# Mutating a nanobody against a phosphogluconate dehydrogenase domain protein

The target is a phosphogluconate dehydrogenase C-terminal domain-containing protein from Alphaproteobacteria.

Target sequence: MAKAIYAPVRQTYRVTVEQLAYLEPGLSETVCASLLVVMKQAMDECVKQGISEECAKDFLLGHMNILGAVIFGVQEGQFSDACNKAIEFGIPALMKDDWKRVFDQQEIMDSIKRIT

Starting nanobody, numbered sequentially along the chain: QVQLQESGGGLVQAGGSLRLSCAASGNTSNINGMGWYRQAPGKERELVAGITSSGIIVYADSVKGRFTISRDNAKNTVYLQMNSLKPEDTAVYYCAVAGFLHRVVYGKPDYWGQGTQVTVSS

Modelled complex:
Amino acid sequence: MAKAIYAPVRQTYRVTVEQLAYLEPGLSETVCASLLVVMKQAMDECVKQGISEECAKDFLLGHMNILGAVIFGVQEGQFSDACNKAIEFGIPALMKDDWKRVFDQQEIMDSIKRIT
Amino acid sequence: QVQLQESGGGLVQAGGSLRLSCAASGNTSNINGMGWYRQAPGKERELVAGITSSGIIVYADSVKGRFTISRDNAKNTVYLQMNSLKPEDTAVYYCAVAGFLHRVVYGKPDYWGQGTQVTVSS
Repeated sequence: MAKAIYAPVRQTYRVTVEQLAYLEPGLSETVCASLLVVMKQAMDECVKQGISEECAKDFLLGHMNILGAVIFGVQEGQFSDACNKAIEFGIPALMKDDWKRVFDQQEIMDSIKRIT
Repeated sequence: QVQLQESGGGLVQAGGSLRLSCAASGNTSNINGMGWYRQAPGKERELVAGITSSGIIVYADSVKGRFTISRDNAKNTVYLQMNSLKPEDTAVYYCAVAGFLHRVVYGKPDYWGQGTQVTVSS
């Protein structure tokens, strides 16, 4: 009779072509890749102060893992009060006030044209 | 350089099923988007379905509910299960791959397969 050859539904996500544009390039490239470039540049600033490249890299990747797990709900926890104060300064220092406009429908469609 | 090997096409009665496969080999480390296009005689090539290694899937409206795309990441192979086939599904089916799914979806993949004929008779 029919065998249920397993394919986990939670690992398959059906999206429309329009929704895909918000994921790629919107989330994955415009936001994620851009911020990774900025993080690499921040690491290089630490290296200029005499920190070894391997030390700065391991420190940053370790924090991305820990903070990522907390902020995305993979692991229970909260950011420390000091971390939250740093974020309060950091977001306005690093981002334009209207940065979320990169997810406006027209901006997403224009992004596709620029990268294709 | 990437090579694509398609298989599974053929002749089938309306209402029947076929399963297409496309294996990618060569320098595949940068491939994340895989999918299928089709081209009927006298028509433009059109998207059928696409999938990422993490499971993001897109379907053309004409095949939703009848076709299922899947992939085996270890084998770099993408599959298209085609059920409830109609004569309108008759076309050459092409595998397409790219570094990103949106390149497949927007018709500009990095590599195309040679195509496999699917013929659905009434």

All structures and binding outcomes here are computed rather than measured.

## Tyr106→Arg

The binder bearing Tyr106→Arg is predicted to engage the target less tightly than the starting design, our initial reference. In the binder's CDR3 loop, Tyr106 rests against the target's helical residues Val17 and Ile112. The variant cannot be placed reliably on the target, but a charged side chain plausibly suits these hydrophobic neighbours poorly.

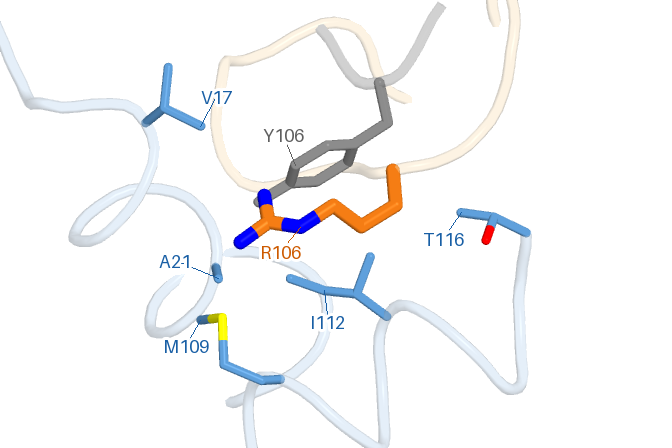
Tyr106→Arg is overlaid on the reference pose, with the old side chain gray, the new one orange, and target residues including Val17 and Ile112 blue. Here and below, any dashes link polar atoms that lie close in one sampled model; the discussion ignores those that don't recur across predictions.

## Tyr106→Lys

Binding is evaluated for Tyr106→Lys, which is predicted to hurt it. Again the ring against target Val17 and Ile112 gives way to a flexible, positive side chain, and no dependable binding geometry emerges. Both results suggest that this patch prefers a broad, uncharged surface, and Tyr106 stays.

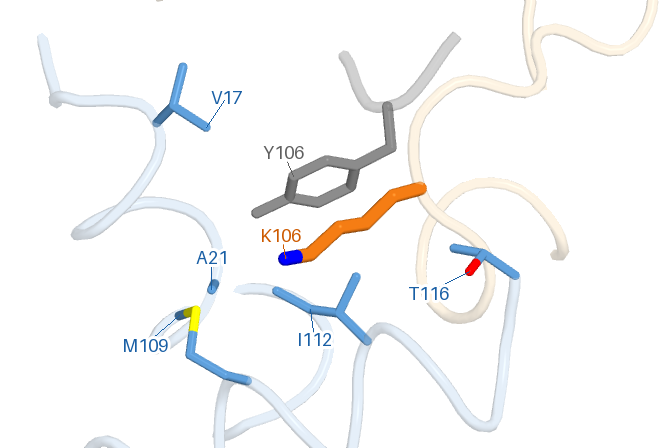
Tyr106→Lys is overlaid on the reference pose near target Val17, Met109 and Ile112.

## Phe100→Ala and Leu101→Ser

The predicted consequence of Phe100→Ala with Leu101→Ser is preserved binding. In CDR3, alanine gives up the ring's contacts with target Glu24 and Glu29. Serine loses leucine's contact with target Leu20 but still hydrogen-bonds to Glu24, while binder His102 loses its backbone bond to that glutamate. The contacts do not explain why these losses cost so little. Neither mutation is kept.

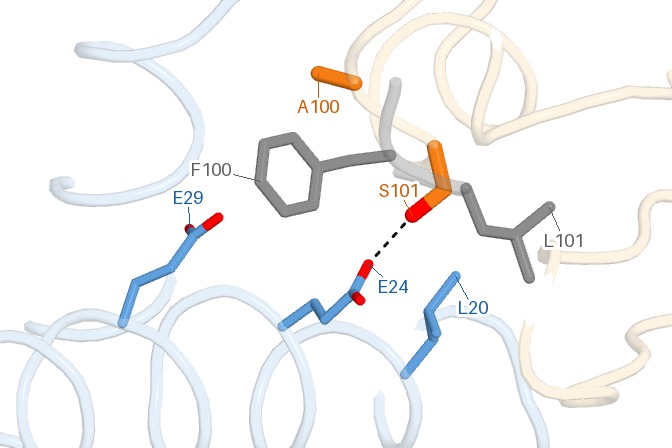
Phe100→Ala and Leu101→Ser are shown with target Leu20, Glu24 and Glu29.

## Arg103→His

With Arg103→His, modelled binding drops. This CDR3 arginine only grazes target Ile115, and the variant has no trustworthy placement. Histidine is shorter and usually neutral, so reach or charge may matter, though the contacts cannot say which. Arg103 stays.

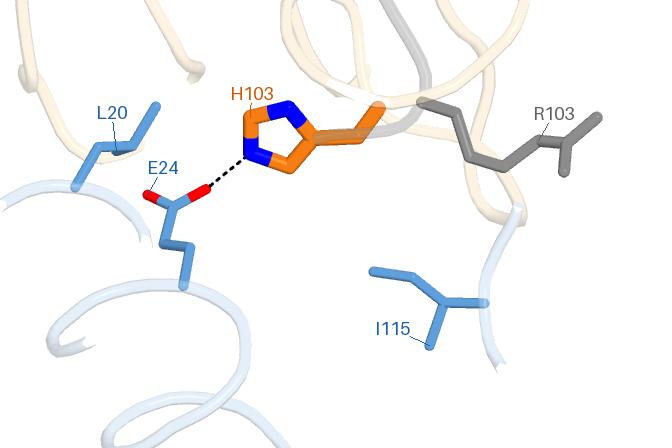
Arg103→His is shown with target Leu20, Glu24 and Ile115.

## Ile56→Val and Val58→Gln

The binder bearing Ile56→Val and Val58→Gln is expected to hold the target less tightly than the reference does. In CDR2, Ile56 lies against target Tyr13, Val15 and Leu23, and Val58 against target Val15, Val17 and Leu20. The variant's position is uncertain. Trimming one side chain and making the other polar could each spoil this hydrophobic fit, and both mutations are dropped.

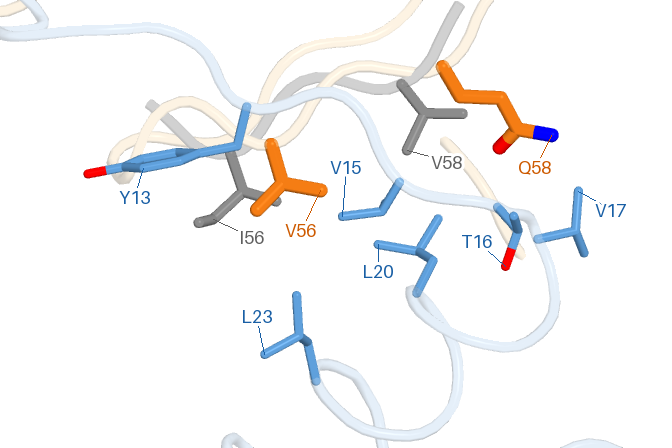
Ile56→Val and Val58→Gln are shown with target Tyr13, Val15, Val17, Leu20 and Leu23.

## Val105→Pro

Val105→Pro hurts computed binding. In CDR3, valine meets Val17 and Leu20 on a target helix, whereas the proline variant yields no reliable complex. Proline is also nonpolar, but it restricts the backbone and lacks an amide hydrogen, so it may distort the loop. The reference is unchanged.

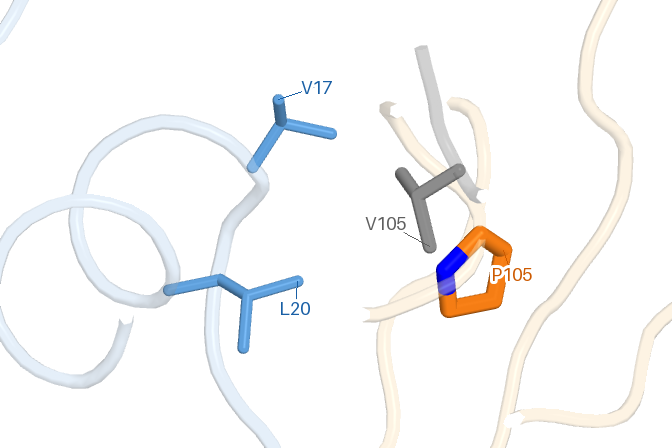
Val105→Pro is shown with target Val17 and Leu20.

## Tyr59→Asp

The predicted consequence of Tyr59→Asp is strengthened binding. The CDR2 tyrosine leans against Arg14 in a target loop. Aspartate keeps that contact and adds a salt bridge, a likely source of the gain. Elsewhere, binder Arg71 gains a backbone hydrogen bond with target Val9, while binder Val105 and Lys108 lose touch with target Leu20 and Thr116, respectively. This variant becomes the reference.

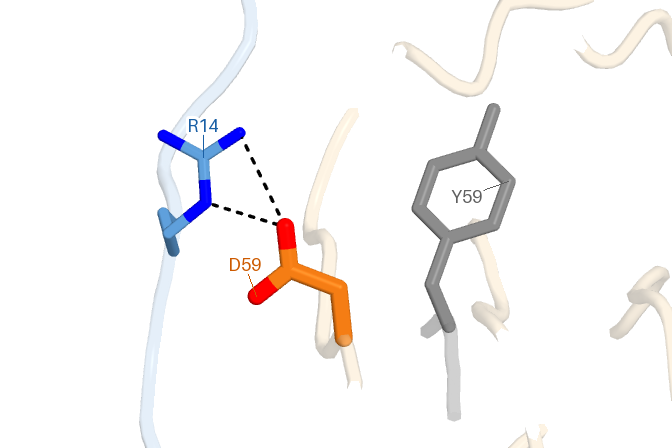
Tyr59→Asp is shown with target Arg14.

## Arg103→Gly

With Arg103→Gly, modelled binding drops sharply. The arginine merely brushes target Ile115 and Thr116, which does not explain so large a loss, and the variant cannot be positioned with confidence. One possibility is that glycine leaves CDR3 too flexible. Arg103 is retained.

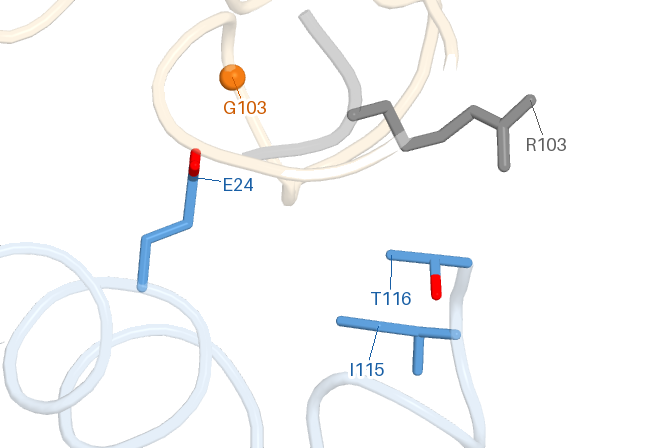
Arg103→Gly is overlaid on the reference pose near target Glu24, Ile115 and Thr116.

## Gly55→Asp and Leu101→Met

The binder bearing Gly55→Asp and Leu101→Met is predicted to engage the target far less tightly than the reference does. Gly55 in CDR2 pairs its backbone with that of target Tyr13, while Leu101 in CDR3 touches target Leu20 and hydrogen-bonds through its backbone to Glu24. The variant has no dependable placement. A side chain at 55 might disturb the pairing, or methionine might fit poorly, but the effects cannot be separated. Neither is kept.

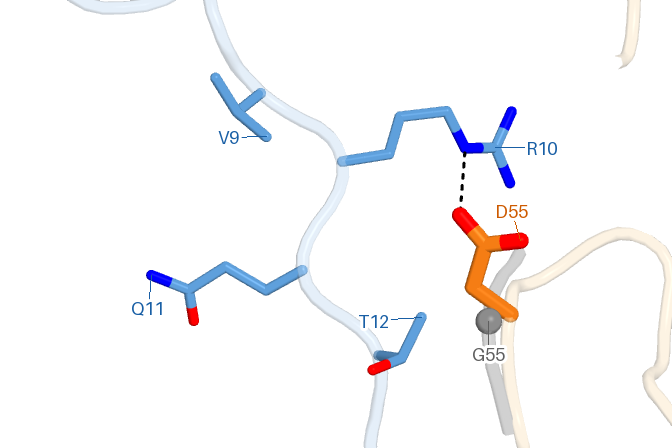
Gly55→Asp is shown with target Val9, Arg10, Gln11 and Thr12.

## Ile57→Leu and His102→Ile

Evaluated together, Ile57→Leu and His102→Ile help predicted binding. In CDR2, Leu57 preserves the backbone pairing with target Tyr13 and Val15 and the contact with Thr12, and now also reaches Arg14.

In CDR3, Ile102 gives up histidine's side-chain hydrogen bond to target Glu24 but keeps the backbone one. It adds target Leu20, Ala21 and Ile112 to the existing contact with Ile115. Binder Arg103 and Lys108 gain hydrogen bonds to the target backbone at Ile115 and Thr116, while binder Tyr106 loses target Val17. Burying more hydrophobic surface is a plausible explanation, though neither mutation can be credited alone. Both enter the new reference.

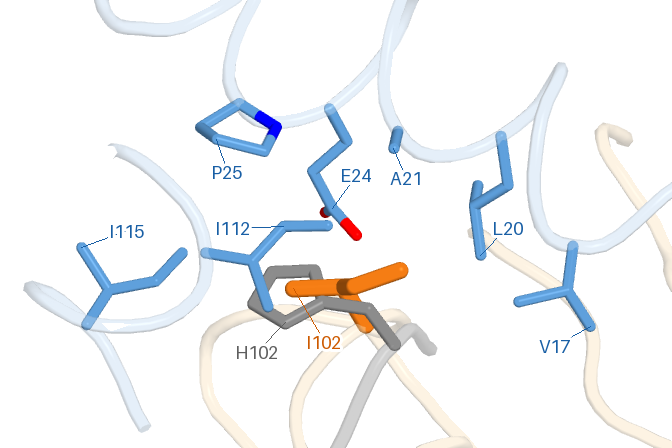
His102→Ile is shown with target Leu20, Ala21, Glu24, Ile112 and Ile115.

## Ser54→Asn

The computed consequence of Ser54→Asn is essentially unchanged binding. Both polar side chains make only glancing contact with target Val9 and Gln11, suggesting that this CDR2 position is peripheral. The reference keeps Ser54.

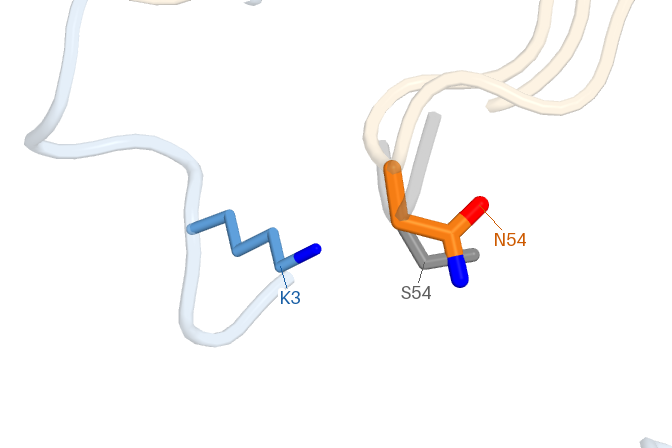
Ser54→Asn is shown with target Lys3.

## Phe100→Met

With Phe100→Met, modelled binding rises. Methionine meets the same target residues as the ring it replaces: Glu24, Glu29 and Ile115. Meanwhile, binder Ile102 loses contact with target Ile115, and binder Lys108 lets go of target Thr116. The contacts do not explain the gain, although a flexible side chain may settle more comfortably here. This variant becomes the reference.

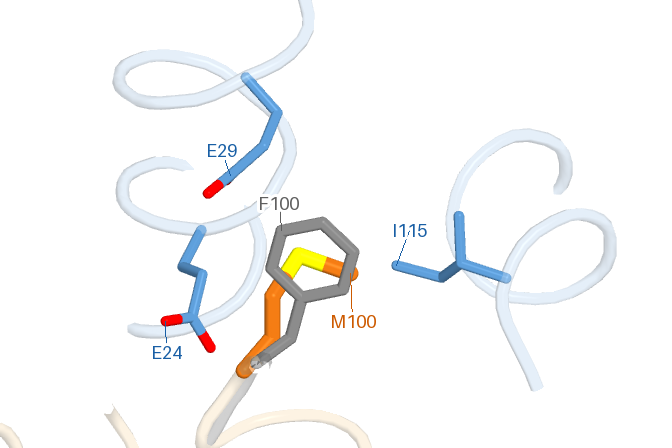
Phe100→Met is shown with target Glu24, Glu29 and Ile115.

## Met100→Phe and Ile102→Arg

The binder bearing Met100→Phe and Ile102→Arg is expected to hold the target far less tightly than the reference does. Arginine forms a salt bridge with target Glu29 and lies along Glu24, Pro25 and Ile115, but it abandons Leu20, Ala21 and Ile112. Position 100 loses target Ile115, and binder Asn32 loses its hydrogen bond to target Glu24.

Restoring phenylalanine probably accounts for some of the loss, and vacating the hydrophobic patch may add to it. The new salt bridge does not rescue the pair, which is discarded.

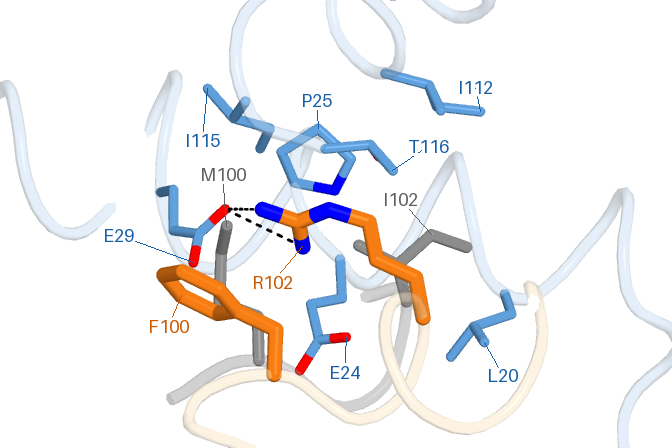
Met100→Phe and Ile102→Arg are shown with target Leu20, Glu24, Pro25, Glu29 and Ile115.

## Met100→Gly and Ile102→Tyr

Met100→Gly with Ile102→Tyr badly hurts predicted binding. Glycine retains only a faint contact with target Glu24. Tyrosine, much like arginine, leaves target Leu20, Ala21 and Ile112 for Glu24, Glu29 and Ile115. New hydrogen bonds link it to target Glu29 and binder Lys108 to target Thr116, but lost packing at either mutated position may outweigh them. The reference stands.

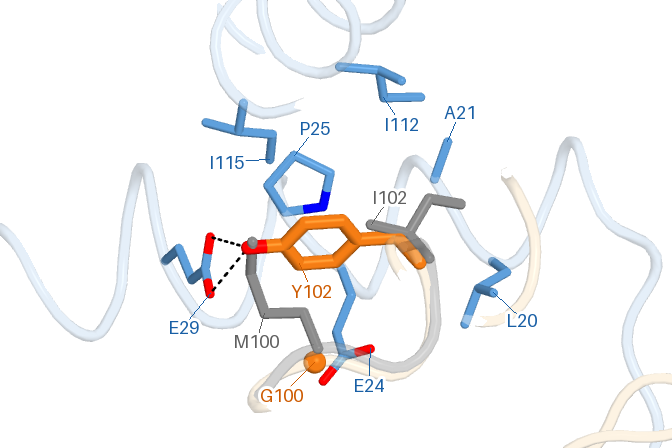
Met100→Gly and Ile102→Tyr are shown with target Leu20, Ala21, Glu24, Glu29 and Ile112.

## Ser53→Thr and Ile56→Arg

The predicted consequence of Ser53→Thr with Ile56→Arg is weakened binding. In CDR2, either residue at 53 only skims target Val9. Arg56 still meets target Tyr13 and Leu23 but loses Val15, and binder Val58 loses target Leu20. A charge in this hydrophobic cluster is a plausible cause, though the pair does not isolate it. Neither mutation is carried forward.

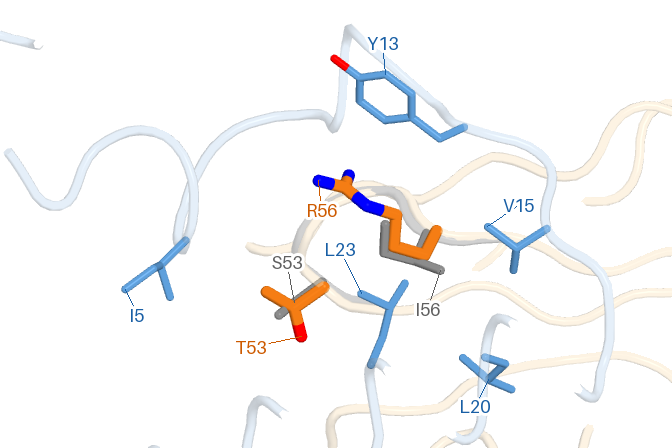
Ser53→Thr and Ile56→Arg are shown with target Tyr13, Val15, Leu20 and Leu23.

## Tyr106→Pro

With Tyr106→Pro, modelled binding falls steeply. The contact with target Ile112 disappears, and proline scarcely reaches target Thr116. Backbone strain may contribute, but all the replacements tried here remove the aromatic ring, suggesting that the ring itself matters. Tyr106 stays.

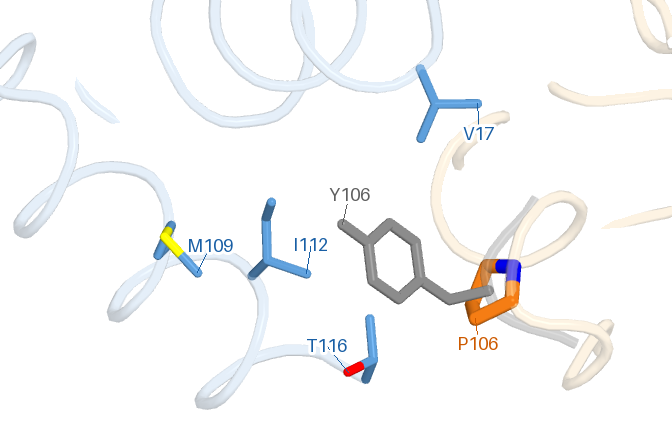
Tyr106→Pro is shown with target Val17, Met109, Ile112 and Thr116.

## Arg103→Gly in the Met100 background

The binder bearing Arg103→Gly is predicted to engage the target less tightly than the current reference does. Arg103 now hydrogen-bonds to the backbone of target Ile115. Glycine loses that bond and only grazes target Thr116, which binder Lys108 touches again. Since replacing the arginine is also unfavourable in backgrounds without this bond, it may additionally support the loop's shape. It is retained.

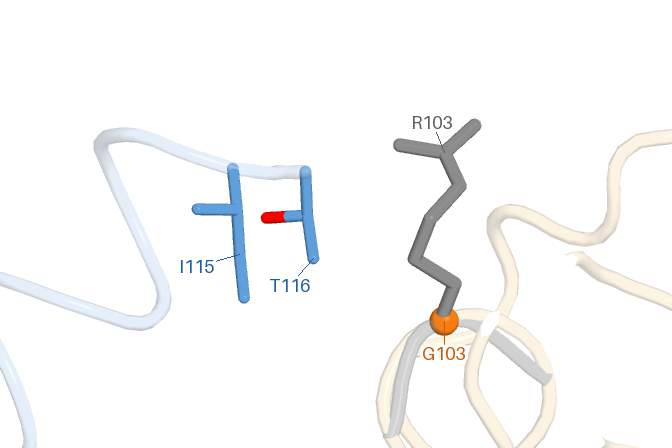
Arg103→Gly is shown with target Ile115 and Thr116.

## Asp59→Ser

Asp59→Ser neither helps nor hurts computed binding. Serine replaces the salt bridge to target Arg14 with side-chain and backbone hydrogen bonds. Binder Asp61 takes over the salt bridge, while binder Lys64 brings a like charge against the same arginine. Arg14 therefore seems to need polar partners without requiring a charge at position 59. The reference keeps Asp59.

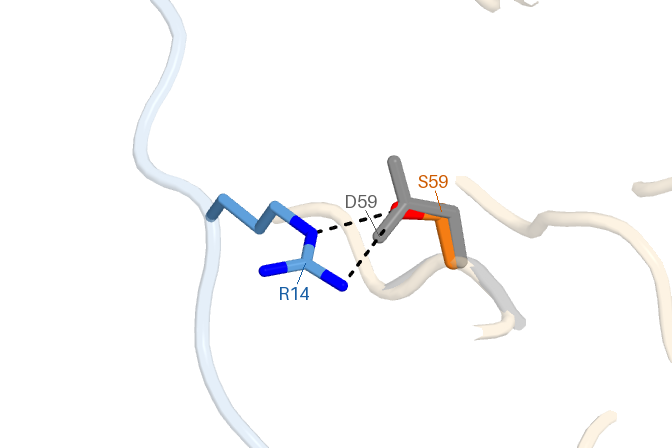
Asp59→Ser is shown with target Arg14.

## The design with Ile57→Leu, Tyr59→Asp, Phe100→Met and His102→Ile

The best design overall carries these four mutations. It is predicted to bind far better than the starting nanobody, and its interface is modelled with confidence.

Final sequence: QVQLQESGGGLVQAGGSLRLSCAASGNTSNINGMGWYRQAPGKERELVAGITSSGILVDADSVKGRFTISRDNAKNTVYLQMNSLKPEDTAVYYCAVAGMLIRVVYGKPDYWGQGTQVTVSS

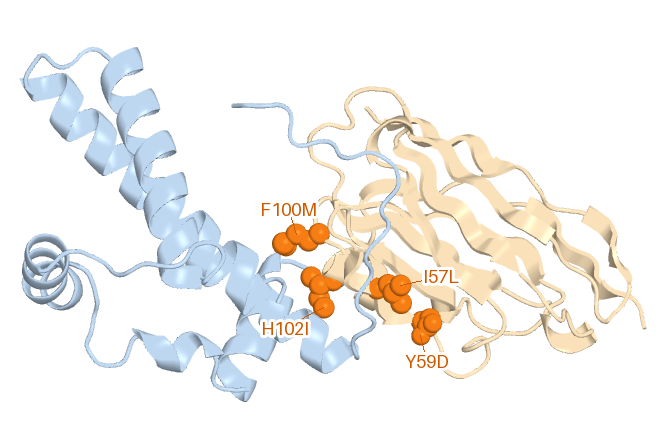
The whole complex shows the target in pale blue and the binder in pale orange, with side chains that differ from the start as orange spheres.

## What this target wants from a binder

The predictions favor a CDR2 that pairs its backbone with target Tyr13 and Val15 through binder Gly55 and Leu57. Hydrophobic side chains at binder positions 56 and 58 cover the adjoining target surface, including Leu20 and Leu23. At 59, a small polar residue, aspartate or serine, suits target Arg14. Binder framework residues 71 to 74 extend the interface along target Tyr6, Pro8 and Val9, though no variant tests them.

In CDR3, the predictions favor methionine at 100, isoleucine at 102, valine at 105 and tyrosine at 106, together covering target Val17, Leu20, Ala21, Ile112 and Ile115. Target Glu24 takes hydrogen bonds from binder Asn32 and the backbone at 101 and 102. Arginine is preferred at 103, even where its contacts look slight.

The predictions argue against positive charge at 106, proline at 105 or 106, and glycine or histidine at 103. Paired mutations suggest, less directly, avoiding aspartate at 55, polar or charged residues at 56 and 58, and large polar residues at 102. Across these variants, new polar bonds appear most useful when the hydrophobic packing around them is largely preserved.